The binder covered an exposed, largely hydrophobic strand of its target, a nitrite/sulphite reductase 4Fe-4S domain-containing protein from Solanaceae, together with neighbouring loops bearing both nonpolar and acidic side chains.

Target sequence: MDNVRNPVGNPLAGIDPEEIVDTRPYTNLLSQFITGNSRVNPAVSNLPRKWNPCVVGSHDLYEHPHINDLAYMPATKDGRFGFNLLVGGFFSAKRCDEAIPLDAWVPADDVVPVCKAILEAFRDLGFRGNRQKCRMMWLIDELGVEGFRTEVEKRMPQKELERASPEELVKKQWERRDYLGDRNWKATALLVFTFQWVVSKQTTWMI

Starting 81-residue minibinder: SPTSRFAMNVGGRNVRVLIVGAPSTERQIEEILDVMRRELRHYIRSPRELERFLRRIRRELRRLARPGGTHVTIIVEIPLN

The binder's third strand paired with the target's backbone from A187 to W197, while its first helix lay over the target's L191, F193, F195 and W197. All structures were computed, as was every verdict on whether binding rose, fell or held; nothing was measured. Each step was compared with the reference, the best design up to that point.

The first step made the replacements L40->R/E77->N. The binder's helical L40 had rested on target F193, and its third-strand E77 had hydrogen-bonded to target H64 and touched T188 and L190. The variant ranked far worse and could not be reliably placed on the target. A charge beside an aromatic ring or the shortening of E77 could have been responsible.

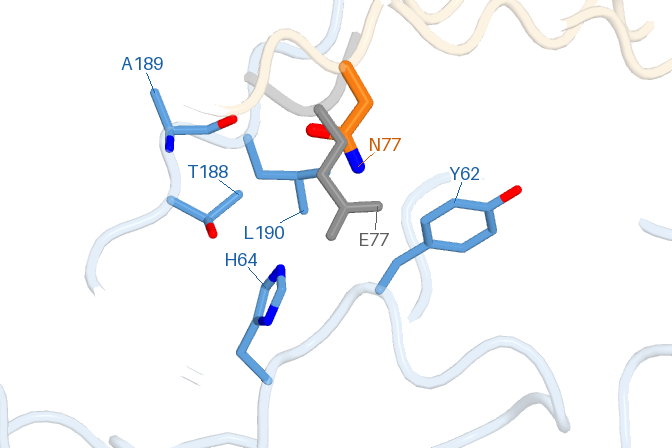
E77->N overlaid on the earlier pose near target H64, T188 and L190, with the old side chain gray, the new one orange and target residues blue. Dashes in these pictures mark polar contacts in a single prediction; the text follows the consensus of the predictions, so the two can differ.

N14->W/L18->Q altered the binder's second strand, where N14 had made no consistent contact and L18 had leaned on target L12 and Y62. The modelled interaction became stronger, and this design became the reference. W14 reached target Y179, while Q18 kept its contact with L12 and hydrogen-bonded to target D16 and Y62. Binder R5 also gained a salt bridge to D16. Added aromatic packing and a better polar match were both plausible contributors, but were not tested separately.

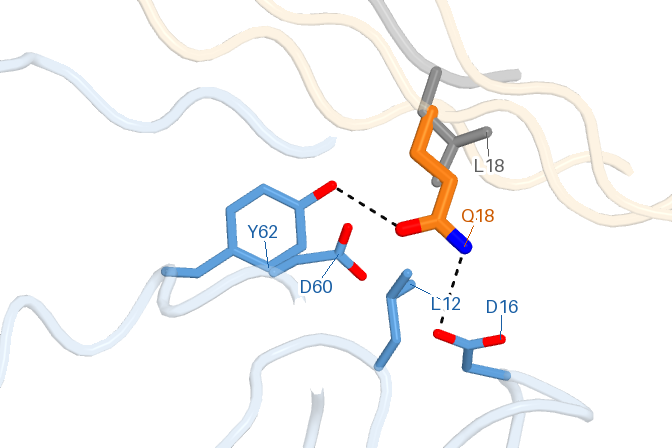
L18->Q with target L12, D16, D60 and Y62.

R5->Q removed a first-strand charge that had formed salt bridges with target D16, E18 and D60. This was expected to reduce affinity greatly. Q5 found no lasting partner, and binder R16 lost its contacts with target D60 and Y62. A shorter, neutral side chain apparently could not stand in for arginine at this acidic cluster.

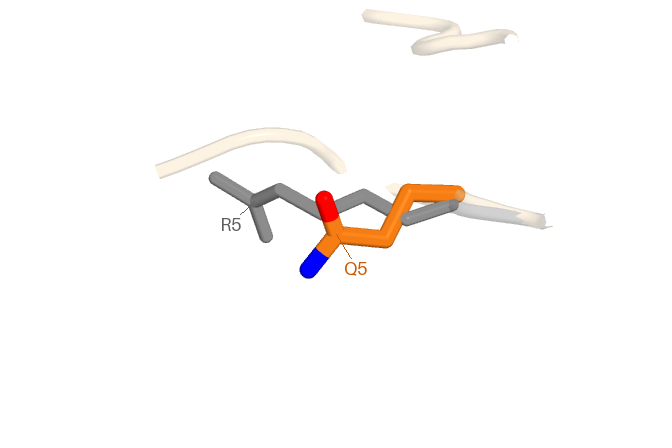
R5->Q, with the old binder overlaid on the new pose and no target residue near enough to draw.

I75->L concerned a third-strand residue nestled among target P11, L12, Y62, L190 and V192. The design ranked better and took over as the reference. Leucine touched the same five residues, so the contacts alone did not explain the gain. Branching one carbon farther from the backbone may have suited the shape of this hydrophobic pocket.

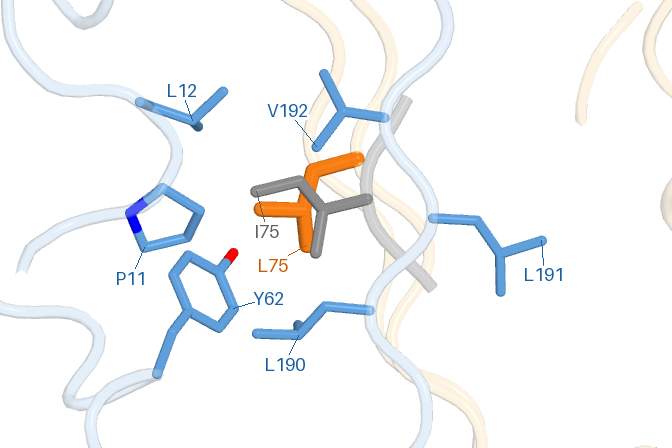
I75->L among target P11, L12, Y62, L190 and V192.

The next step, L40->I/E77->Y, changed the binder residues facing target F193 and target H64, T188 and L190, respectively. The modelled interaction weakened sharply. I40 still met F193, but Y77 retained only L190, the binder shifted, and its R5 lost all three salt bridges. A bulky ring unable to reproduce the glutamate's hydrogen bond was a likely cause, although I40 may have contributed.

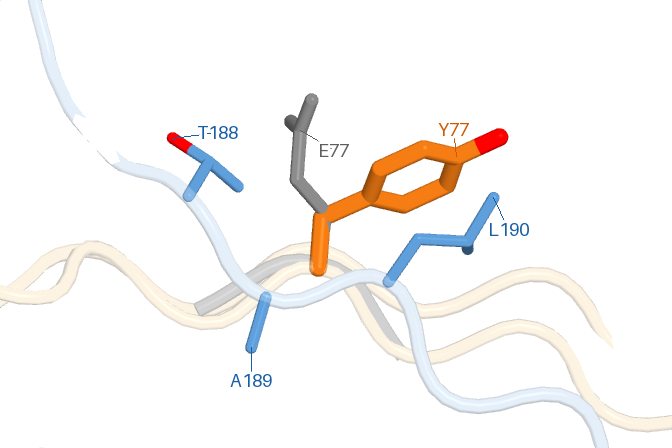
E77->Y near target T188, A189 and L190, with the old binder overlaid on the new pose.

In A22->K/E39->R, the binder's loop residue A22 had only grazed target W197, and helical E39 had lain against target F193. The pair ranked far worse. K22 had no regular partner, whereas R39 kept F193 and hydrogen-bonded to the backbone of target V192. However, the binder moved and its R16 lost target D60 and Y62, which perhaps outweighed the new bond.

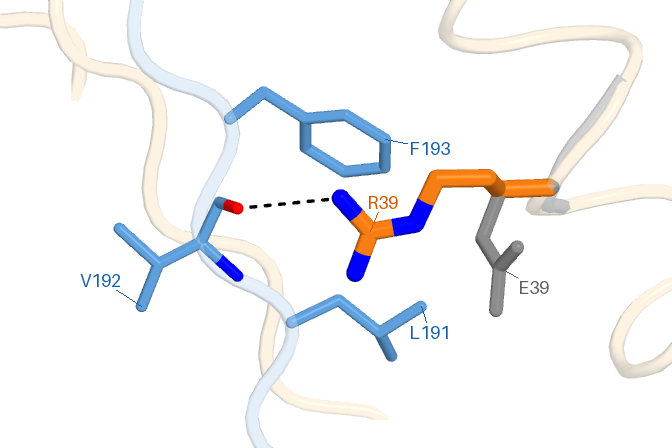
E39->R beside target L191, V192 and F193, with the old binder overlaid on the new pose.

E31->I/E39->K replaced two glutamates of the binder's helix, the first hydrogen-bonded to target W197 and the second touching target F193. A large reduction in affinity was expected, and no dependable binding arrangement emerged. Isoleucine's side chain could not accept that hydrogen bond, and a positive charge at binder position 39 may also have been unfavorable.

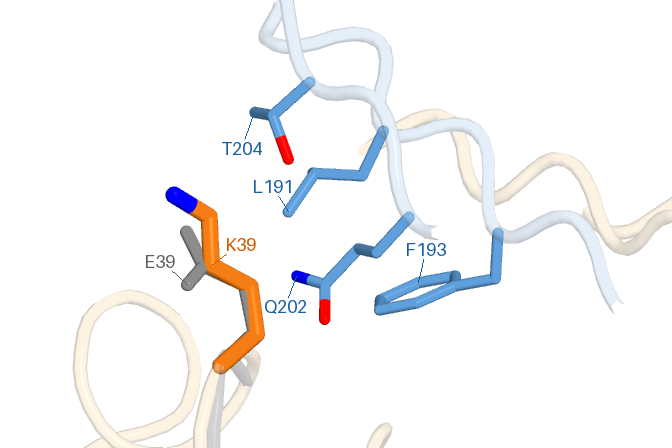
E39->K overlaid on the earlier pose near target L191, F193, Q202 and T204.

Y43->F/L75->I removed the hydroxyl from a helical tyrosine contacting target A189 and L191, and restored isoleucine in the pocket by target L12 and Y62. The modelled interaction was weaker. Both residues kept their partners, though binder R16 lost target Y62 and Y179. Undoing the earlier gain at position 75 could have accounted for the decline, leaving the hydroxyl's value unresolved.

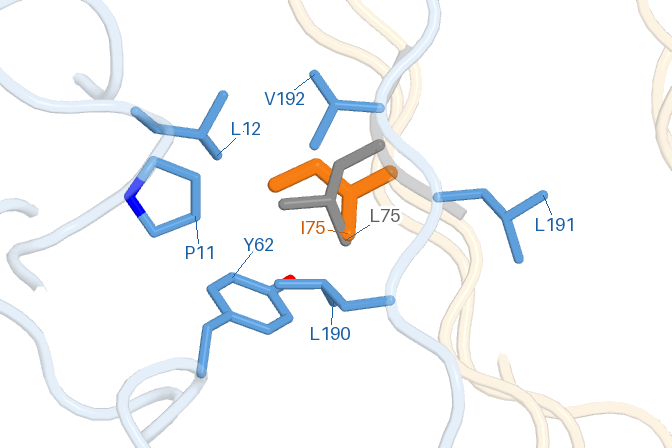
L75->I with target P11, L12, Y62, L190 and V192.

V76->R was applied to a third-strand residue that paired with the backbone of target L191 and packed against F193. The result ranked worse. The backbone bond survived, but the F193 contact vanished, as did the packing of binder Y43 on target A189 and binder I78 on target L191. This nonpolar face seemed better served by compact valine than by a long, charged side chain.

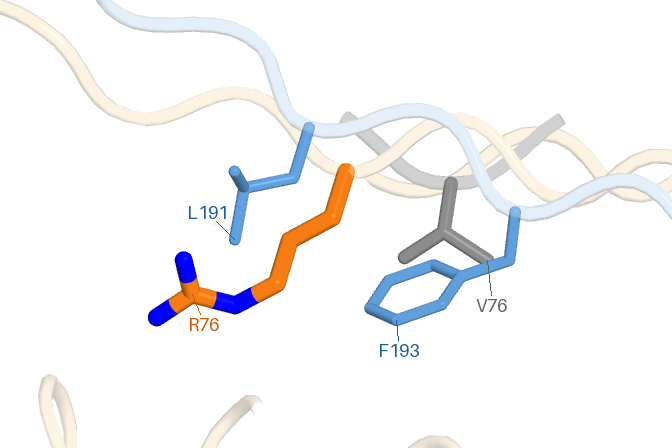
V76->R beside target L191 and F193.

Y43->L/L80->E involved the binder's helical contact with target A189 and L191, and a loop leucine that covered target A187, T188 and A189 while bonding to the A187 backbone. It ranked far below the reference, with no trustworthy pose. Losing an aromatic ring and introducing a charge may together have stripped hydrophobic cover from this end of the strand.

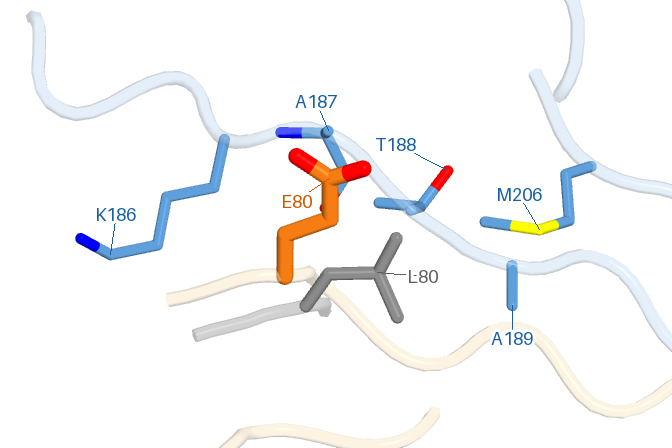
L80->E overlaid on the earlier pose near target K186, A187, T188 and A189.

W14->R/L75->I exchanged the binder tryptophan lying on target Y179 and the leucine in the pocket by target L190 and V192. The replacements were expected to reduce affinity. R14 formed a salt bridge with target E175, but I75 lost V192, and binder R16 left target D60, Y62 and Y179 to sit near the like-charged target R177. The new bridge apparently did not offset these changes.

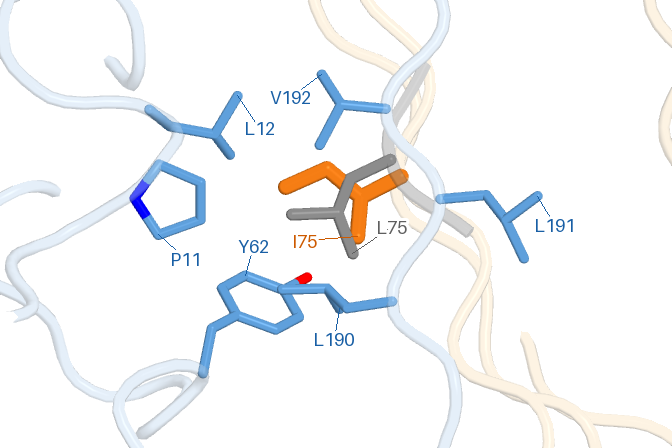
L75->I among target P11, L12, Y62, L190 and V192.

With L75->A/L80->Y, the binder residues concerned were the pocket leucine and the loop leucine over target A187, T188 and A189. The modelled interaction grew weaker. A75 reached only target L12 of the five pocket residues, and Y80 kept the backbone bond but lost T188. An underfilled pocket was the simplest reading, though neither replacement was isolated.

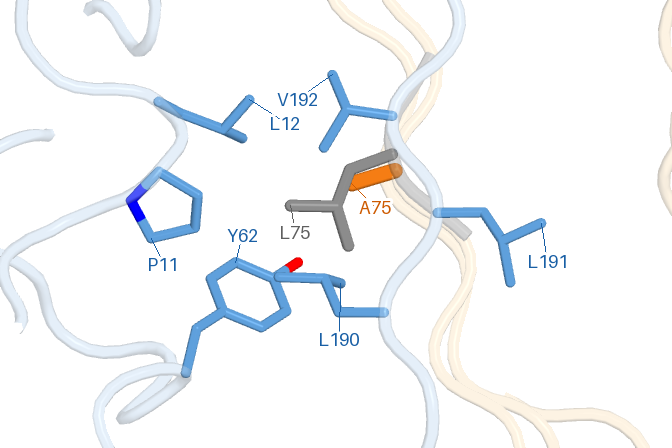
L75->A with target P11, L12, Y62, L190 and V192.

I32->V/T70->N trimmed a helical residue touching target F195 and W197 and altered a loop residue whose backbone bonded to W197. This combination was expected to enhance affinity and was carried forward as the reference. V32 kept both aromatic partners, and N70 preserved the bond while also reaching target V199. The added contact or an easier fit of the helix might have explained the gain.

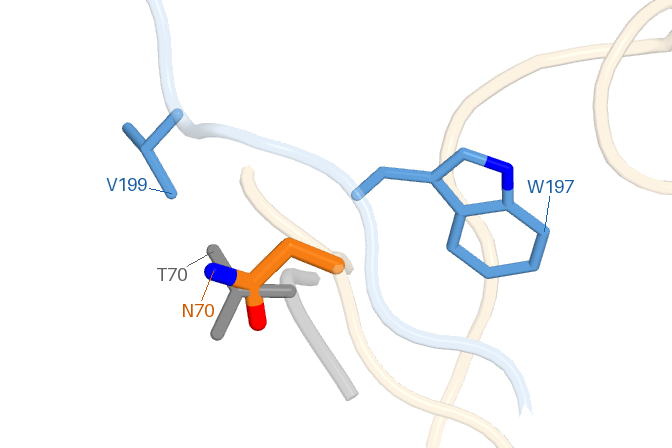
T70->N beside target W197 and V199.

E77->N was then made alone, at the binder glutamate that bonded to target H64 and packed on T188 and L190. The modelled interaction became much weaker. N77 lost the hydrogen bond and merely brushed target T188, A189 and L190. Glutamate's reach and charge thus appeared important, consistent with both earlier steps that replaced it.

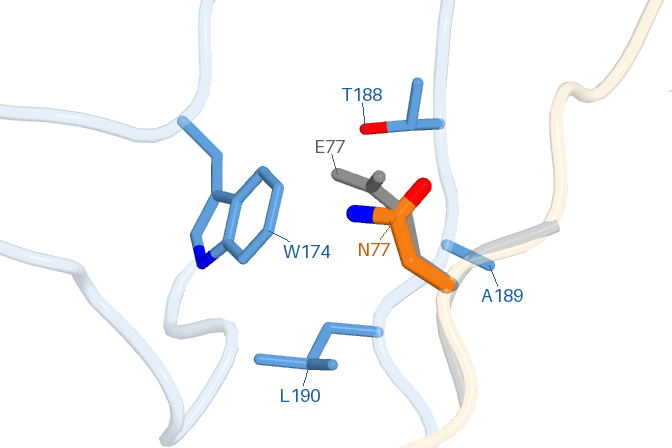
E77->N near target W174, T188, A189 and L190, with the old binder overlaid on the new pose.

I74->L/L75->F changed adjacent third-strand residues, one paired with the backbone of target F193 and the other filling the pocket. The design ranked far worse. L74 added packing on target F193 and F195, but F75 lost target L12 and L190, the binder was displaced, and its R5 lost the bridges to target D16 and E18. The ring may have been too large for the pocket, or L74 may have disturbed the strand.

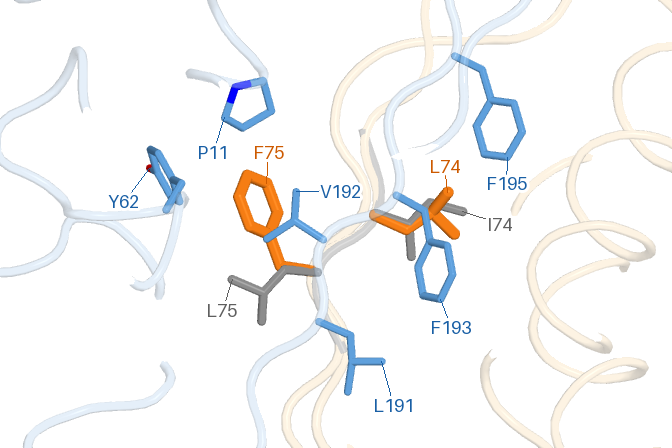
I74->L/L75->F near target P11, Y62, V192, F193 and F195, with the old binder overlaid on the new pose.

The best design overall carried N14->W/L18->Q/I32->V/T70->N/I75->L. It ranked far better than the start, and its interface was predicted with confidence.

Final sequence: SPTSRFAMNVGGRWVRVQIVGAPSTERQIEEVLDVMRRELRHYIRSPRELERFLRRIRRELRRLARPGGNHVTILVEIPLN

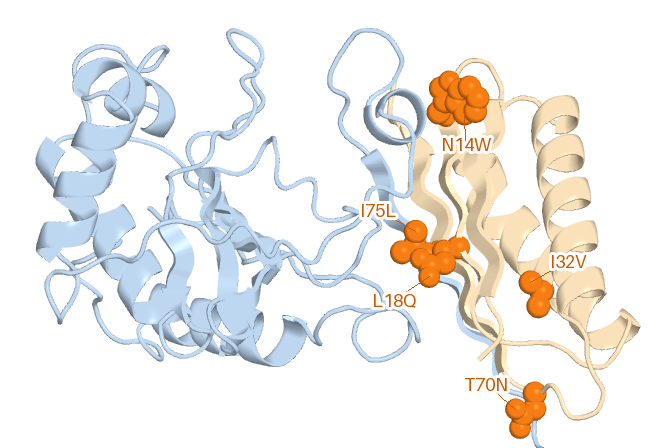
The final complex, with the target pale blue, the binder pale orange and side chains differing from the start as orange spheres.

Overall, the predictions favored a binder that paired its backbone along target A187 to W197 and covered that strand with hydrophobic side chains, notably binder V32, L40, Y43, V76 and L80. Single replacements gave the firmest support to binder R5 at the acidic target D16, E18 and D60, binder E77 at target H64, leucine over isoleucine in the pocket at binder position 75, and valine over arginine at 76. Binder W14 near target residues 177 to 179, Q18 at target D16 and Y62, and V32 with N70 near target W197 were favored only as pairs. The predictions argued against neutralizing binder R5 or E77 and, less conclusively, against a much smaller or larger residue at binder position 75, a positive charge at 39, or new charges at 40 and 80.